Fitting a nanobody to the helices of an FkbM methyltransferase

The surface this nanobody covers is mostly helical: a patch of leucines and a tyrosine, with an aspartate, an asparagine and arginines nearby. It belongs to an FkbM family methyltransferase from Pseudomonadota, and the sequence shown may be just one domain. All structures and binding effects here come from computation, and none from measurement.

The target: MWLTEALAATLRPGMVFADVGANLGYFTLLAADLVGSQGRVHAFEPNPPIAGRLRRSVQVNGFAERVSLHECGLSDV

The starting nanobody: QVQLQESGGGLVQPGGSLRLSCAASGTIVSRNIMGWYRQAPGKERELVASIFPLGGTAYAESVEGRFTISRDNVKNTLYLQMNSLKPEDTAMYYCRDDNRNSWGQGTQVTVSS

Backbone model:
Amino acid sequence: MWLTEALAATLRPGMVFADVGANLGYFTLLAADLVGSQGRVHAFEPNPPIAGRLRRSVQVNGFAERVSLHECGLSDV
Amino acid sequence: QVQLQESGGGLVQPGGSLRLSCAASGTIVSRNIMGWYRQAPGKERELVASIFPLGGTAYAESVEGRFTISRDNVKNTLYLQMNSLKPEDTAMYYCRDDNRNSWGQGTQVTVSS
């Protein structure tokens, strides 16, 4: 998957990343791993059940301090 | 050259457990995006679980809470612990190194009463 390779090649500890429409949250979680504890990920998921599942995954991974989950689309902010 | 060797598949009853292993050479499991994928007959290959370089994990909704991906950096081996198995988990399971775009040969898991 070329997006996975692009993220792995470009994200570094301390970077800030914005993920829009993070279905299943895979890329949000990958980005959170790659940016490390000093980085930040903003995820935008307007679907409440999907956002809820992503929030649980963020917490299970210990990413709560680096991931800001917004239950809206970019046009809503 | 990357080689990935899966093992641990087999026939198991619903509710049972299996542990899959993927022994890797020519790559460093702890530095790469590693994953387990599966393909059931007549279906496309789908992601089951991934483990990321700094230890983060992601799971397909259908397996979350039942499957656990892990790795042993000393043995350079990736694992998938599969609990509470269901007939819909029946598939060929593949290990993948995403960074190297390398696949194992697969190990069959069959869940049937």

Residues are numbered sequentially along each chain, without an antibody numbering scheme. The binder makes much of its contact through its CDR2 loop. Each candidate is made from the best design so far and compared with it.

The first candidate is L54D. In CDR2, the binder's Leu54 rests against the target's Asp33 and hydrogen-bonds to it through the backbone. How does L54D change affinity for the target?

Prediction: It probably lowers it sharply. No reliable binding arrangement emerges, plausibly because the new carboxylate repels that of Asp33. The starting design stays.

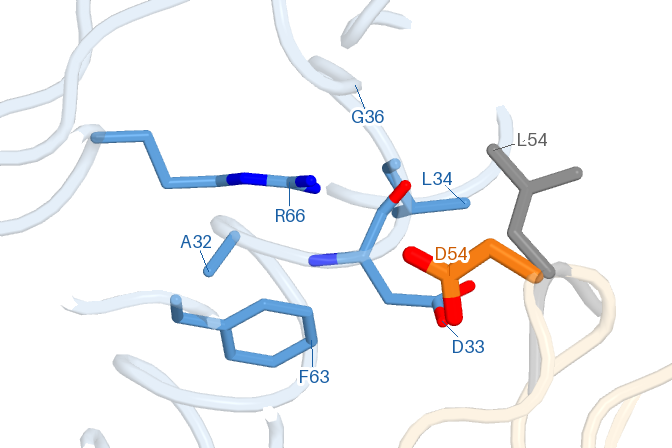
L54D overlaid on the earlier pose near target Asp33, Leu34 and Arg66, with the old side chain gray, the new one orange and target residues blue. In every panel, a dashed line is a polar contact in that particular model; the description keeps to bonds found in a majority of the models.

Next comes I33V/R96M. The binder's Ile33, in CDR1, touches target Thr4 and Leu30, while its Arg96, in CDR3, only grazes target Met1. If both replacements were made, would binding suffer?

Prediction: Yes, binding would suffer. Val33 keeps Thr4 but loses Leu30, Met96 finds no steady partner, and the binder's Thr57 loses a hydrogen bond to target Asn61. The shorter valine may be responsible, but the two effects cannot be separated.

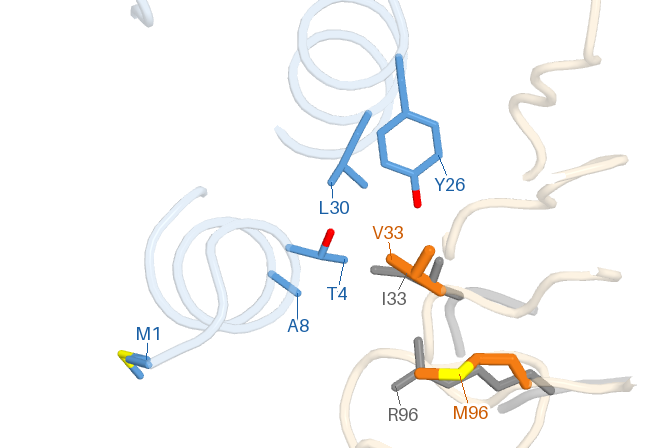
I33V/R96M with target Met1, Thr4 and Leu30.

The binder's Ala58, in CDR2, touches target Tyr26. Would you expect A58F to loosen the binder's hold?

Prediction: No, it tightens it. Phe58 keeps Tyr26 and also reaches target Leu24, Gly25 and Leu29. The ring appears to cover a nonpolar surface that alanine's methyl leaves open. A58F is carried forward.

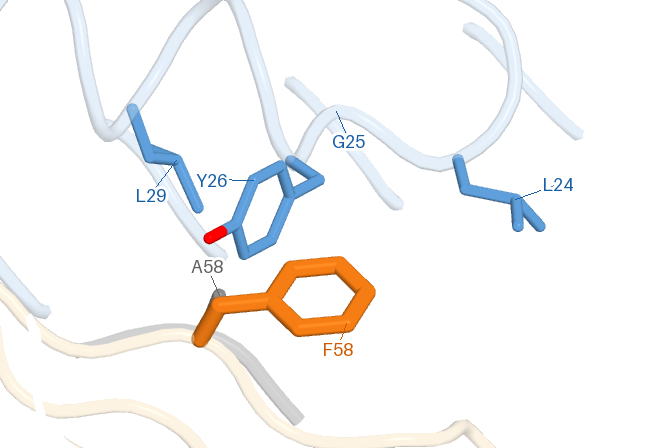
A58F with target Leu24, Gly25, Tyr26 and Leu29.

In CDR2, the binder's Phe52 lies across target Tyr26, Leu29, Leu30 and Asp33, and its Pro53 meets target Leu34. Is F52M/P53T better, worse or the same as the best design so far?

Prediction: Much worse. The binder has no convincing placement. Losing a broad, flat ring could disrupt the packing, and losing proline could relax the loop, so either may be to blame.

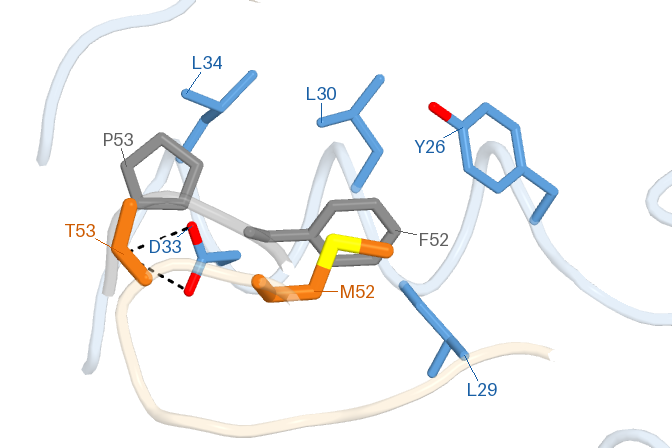
F52M/P53T with target Tyr26, Leu29, Leu30, Asp33 and Leu34.

The binder's Gly56, in CDR2, hydrogen-bonds to target Asp33 through its backbone, and its Arg96 brushes target Met1. What does G56M/R96Q do to affinity?

Prediction: It probably reduces it greatly. The complex becomes too uncertain to read. Methionine may be too bulky where the loop runs so close to the target, though the replacement at 96 could also contribute.

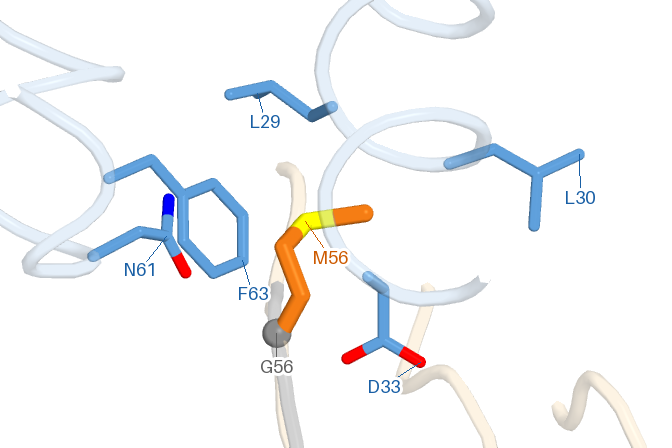
G56M overlaid on the earlier pose, with target Leu29, Asp33, Asn61 and Phe63.

The binder's Leu54 sits against target Asp33, and its Phe58 covers target Leu24, Gly25, Tyr26 and Leu29. Would binding suffer with L54V/F58I?

Prediction: Yes, severely. No dependable pose is found. Both new side chains are hydrophobic, but they are smaller and branch next to the backbone, so shape may matter as well as greasiness. Neither can be singled out.

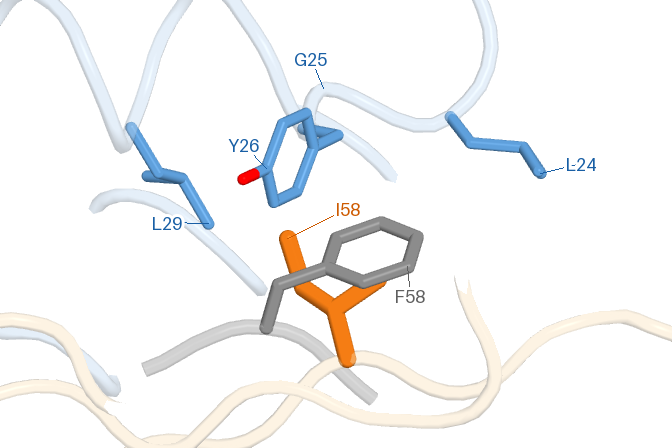
F58I with target Leu24, Gly25, Tyr26 and Leu29.

The binder's Leu54 and Gly56 both hydrogen-bond to target Asp33 through the backbone, and Leu54 also leans on it. Would you expect L54R/G56A to weaken the hold?

Prediction: No, it strengthens it. Both backbone bonds survive, Arg54 still lies against Asp33, and Ala56 now touches Asp33 and target Phe63, although the binder's Thr57 loses its side-chain bond to target Asn61. The added methyl may fill a small gap, and a positive charge may suit the aspartate, though no salt bridge appears. The credit belongs to the pair, and both join Phe58 in the best design so far.

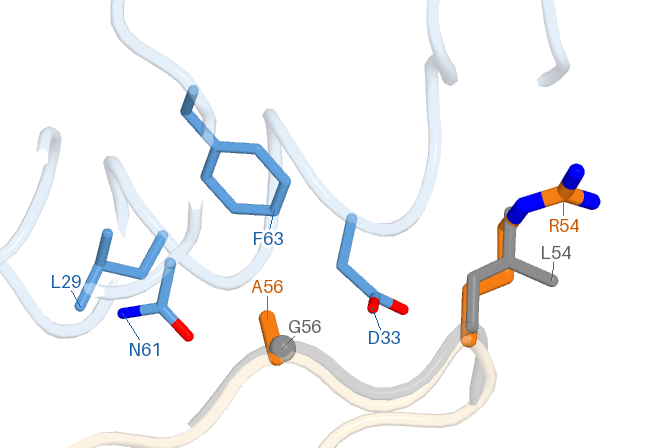
L54R/G56A with target Leu29, Asp33, Asn61 and Phe63.

Between those two positions, the binder's Gly55 makes its own backbone hydrogen bond to target Asp33. Is G55T better, worse or the same for binding?

Prediction: Worse. Thr55 keeps the bond, while the binder's framework residue Glu64 shifts its salt bridge from target Arg56 to target Arg53. These contacts do not clearly explain the loss. The turn may need a backbone shape that glycine adopts most easily.

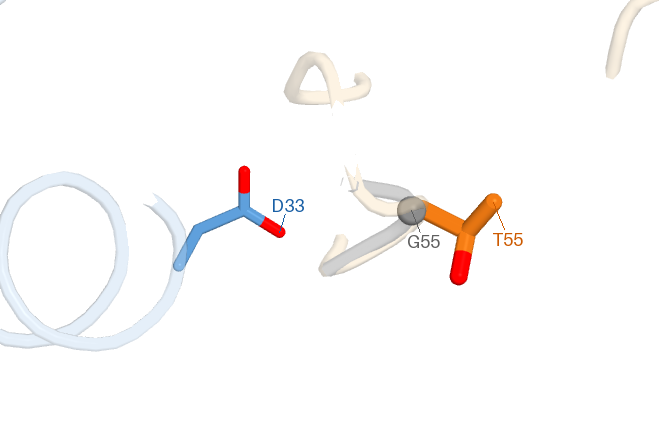
G55T with target Asp33.

The binder's Ile33 spans target Thr4 and Leu30. How does I33L change affinity?

Prediction: It probably lowers it. Leu33 keeps Leu30 and loses Thr4, the mirror image of what valine does. Isoleucine seems to have the length and branching to reach both.

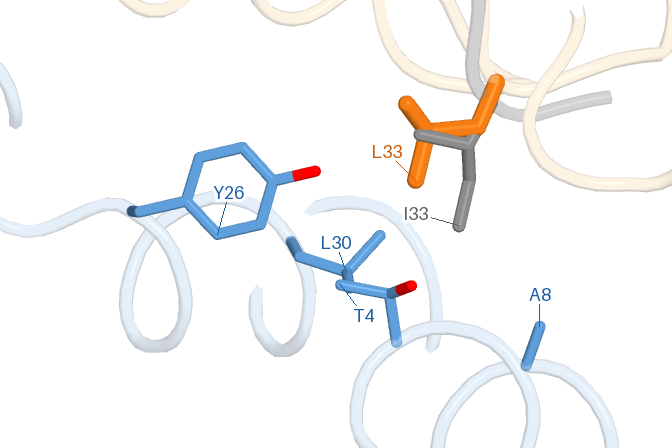
I33L with target Thr4, Ala8, Tyr26 and Leu30.

The binder's Thr57, in CDR2, now bonds to target Asn61 only through its backbone. If T57V were made, would binding suffer?

Prediction: No, it would hold about steady. Val57 keeps the backbone bond, and the salt bridge from binder Glu64 to target Arg56 disappears at little apparent cost. Valine has nearly threonine's shape, so the hydroxyl looks dispensable. With no clear gain, Thr57 stays.

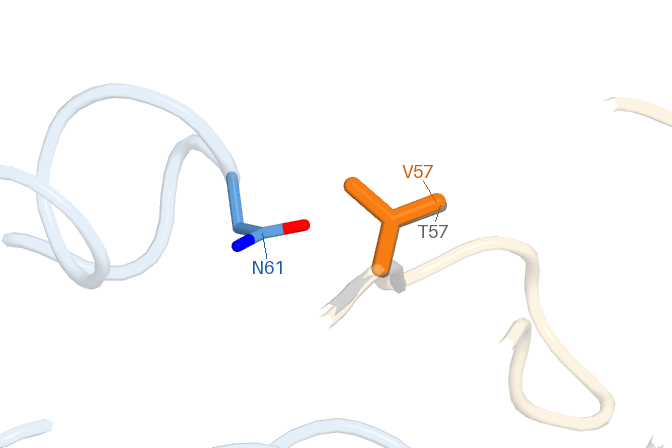
T57V with target Asn61.

The next candidate is G55R, at the binder glycine whose backbone bonds to target Asp33. Would you expect it to loosen the hold?

Prediction: Yes, it loosens. Arg55 preserves the bond but gains no salt bridge. Two very different side chains both fall short here with the bond intact, which supports the idea that the turn prefers glycine.

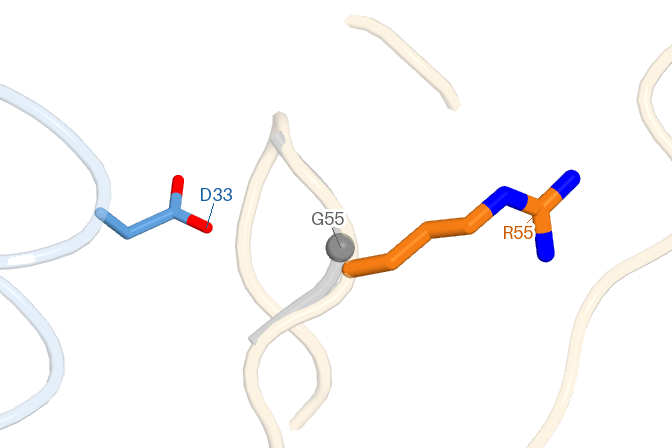
G55R with target Asp33.

The binder's Ile33 touches target Thr4 and Leu30, and its Phe52 touches target Tyr26, Leu29, Leu30 and Asp33. How does I33G/F52I compare with the best design so far?

Prediction: It is far worse. The binder finds no well-defined position. Removing one side chain and shrinking the other probably uncovers the nonpolar surface around Leu30, though the share of each is unknown.

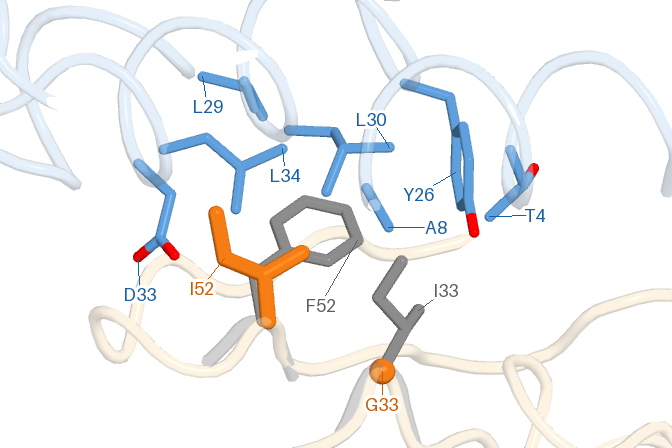
I33G/F52I overlaid on the earlier pose, with target Thr4, Tyr26, Leu29 and Leu30.

The binder's Arg54 lies along target Asp33 and bonds to it through the backbone, while its Phe58 covers target Leu24, Gly25, Tyr26 and Leu29. What does R54G/F58N do to affinity?

Prediction: It probably lowers it a great deal. There is no trustworthy pose to inspect. Glycine offers no side chain for packing and asparagine brings a polar amide to a largely nonpolar patch, so both are plausible causes.

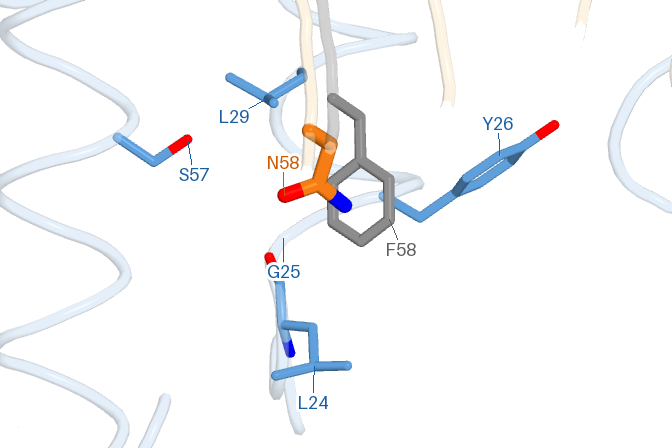
F58N with target Leu24, Gly25, Tyr26, Leu29 and Ser57.

The binder's Pro53 now only skims target Asp33 and Leu34, and its Thr57 backbone bonds to target Asn61. Would binding suffer with P53A/T57M?

Prediction: Yes, badly. Ala53 still grazes Asp33 and Met57 keeps its bond, but binder Gly55 loses its bond to Asp33 and binder Glu64 its salt bridge to target Arg56. Proline may hold the loop in shape despite its light contact, although methionine could also be the disturbance.

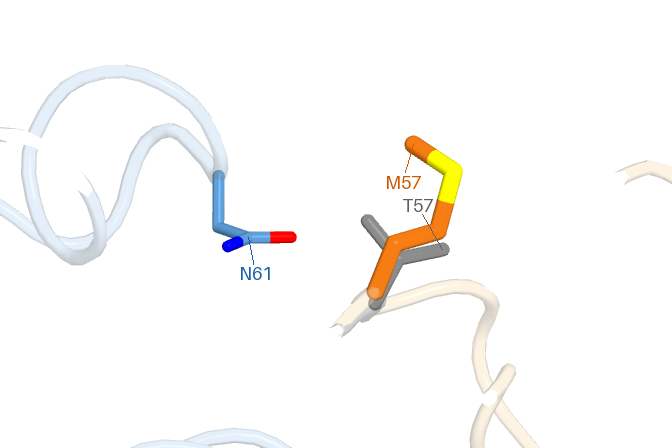
T57M with target Asn61.

The binder's Arg54 and Ala56 both touch and hydrogen-bond to target Asp33, and Ala56 also meets target Phe63. Would you expect R54D/A56S to loosen the hold?

Prediction: Yes, it loosens greatly. The placement is again unreliable. Aspartate at 54 fares just as poorly on its own in the starting design, so charge repulsion is a likely cause. The effect of serine remains unknown.

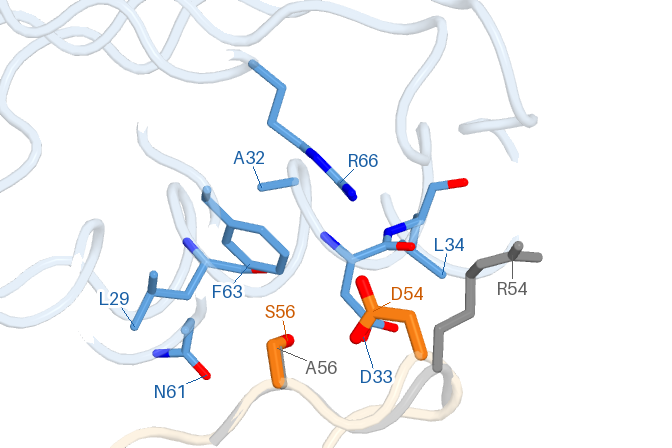
R54D/A56S overlaid on the earlier pose, with target Asp33, Asn61, Phe63 and Arg66.

The binder's Phe58 lies over target Leu24, Gly25, Tyr26 and Leu29. Is F58N alone better, worse or the same as the best design so far?

Prediction: Much worse. Even with Arg54 in place, no credible pose emerges. This replacement is enough by itself to cause a large loss, probably because a small polar group cannot stand in for the ring.

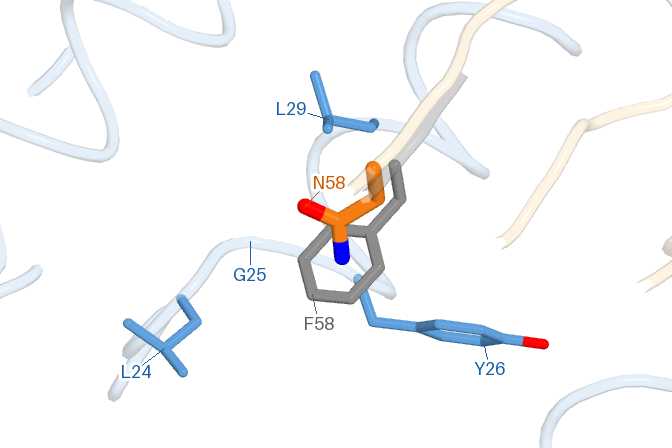
F58N with target Leu24, Gly25, Tyr26 and Leu29.

The best design overall is L54R/G56A/A58F. It is predicted to bind better than the start, with moderate confidence in the modelled interface.

Its sequence: QVQLQESGGGLVQPGGSLRLSCAASGTIVSRNIMGWYRQAPGKERELVASIFPRGATFYAESVEGRFTISRDNVKNTLYLQMNSLKPEDTAMYYCRDDNRNSWGQGTQVTVSS

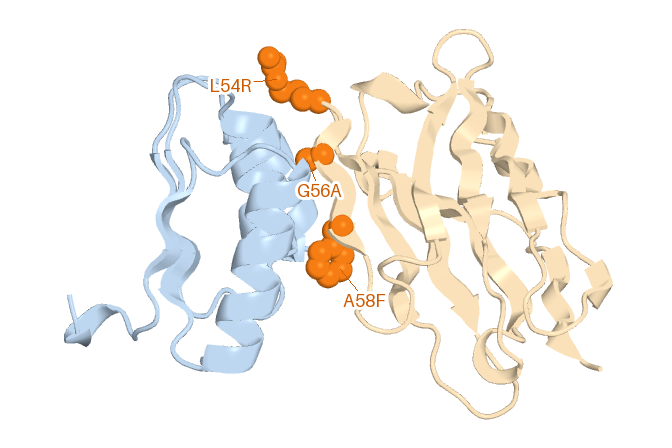
The whole final complex, with the target pale blue, the binder pale orange and the side chains that differ from the start as orange spheres.

The predictions favor a binder that covers the target's nonpolar patch with broad rings. The clearest case is Phe58, over target Leu24, Gly25, Tyr26 and Leu29. Phe52, which also reaches Leu30, looks worth keeping, though it is never replaced alone. Binder position 33 prefers isoleucine, touching both target Thr4 and Leu30.

They also favor a CDR2 turn that offers the backbone of residues 54 to 56 to target Asp33, with proline retained at 53, glycine at 55, and arginine at 54 paired with alanine at 56. Position 57 bonds to target Asn61 through its backbone and accepts threonine or valine. Around this core, binder Leu47 and Asp98 meet target Tyr26, and binder Glu61 and Glu64 pair with target Arg53 and Arg56, though the Glu64 bridge seems expendable.

The predictions argue against a negative charge at 54, a side chain at 55 and a small polar residue at 58. Less certainly, they discourage bulk at 56 and the loss of the ring at 52 or the proline at 53.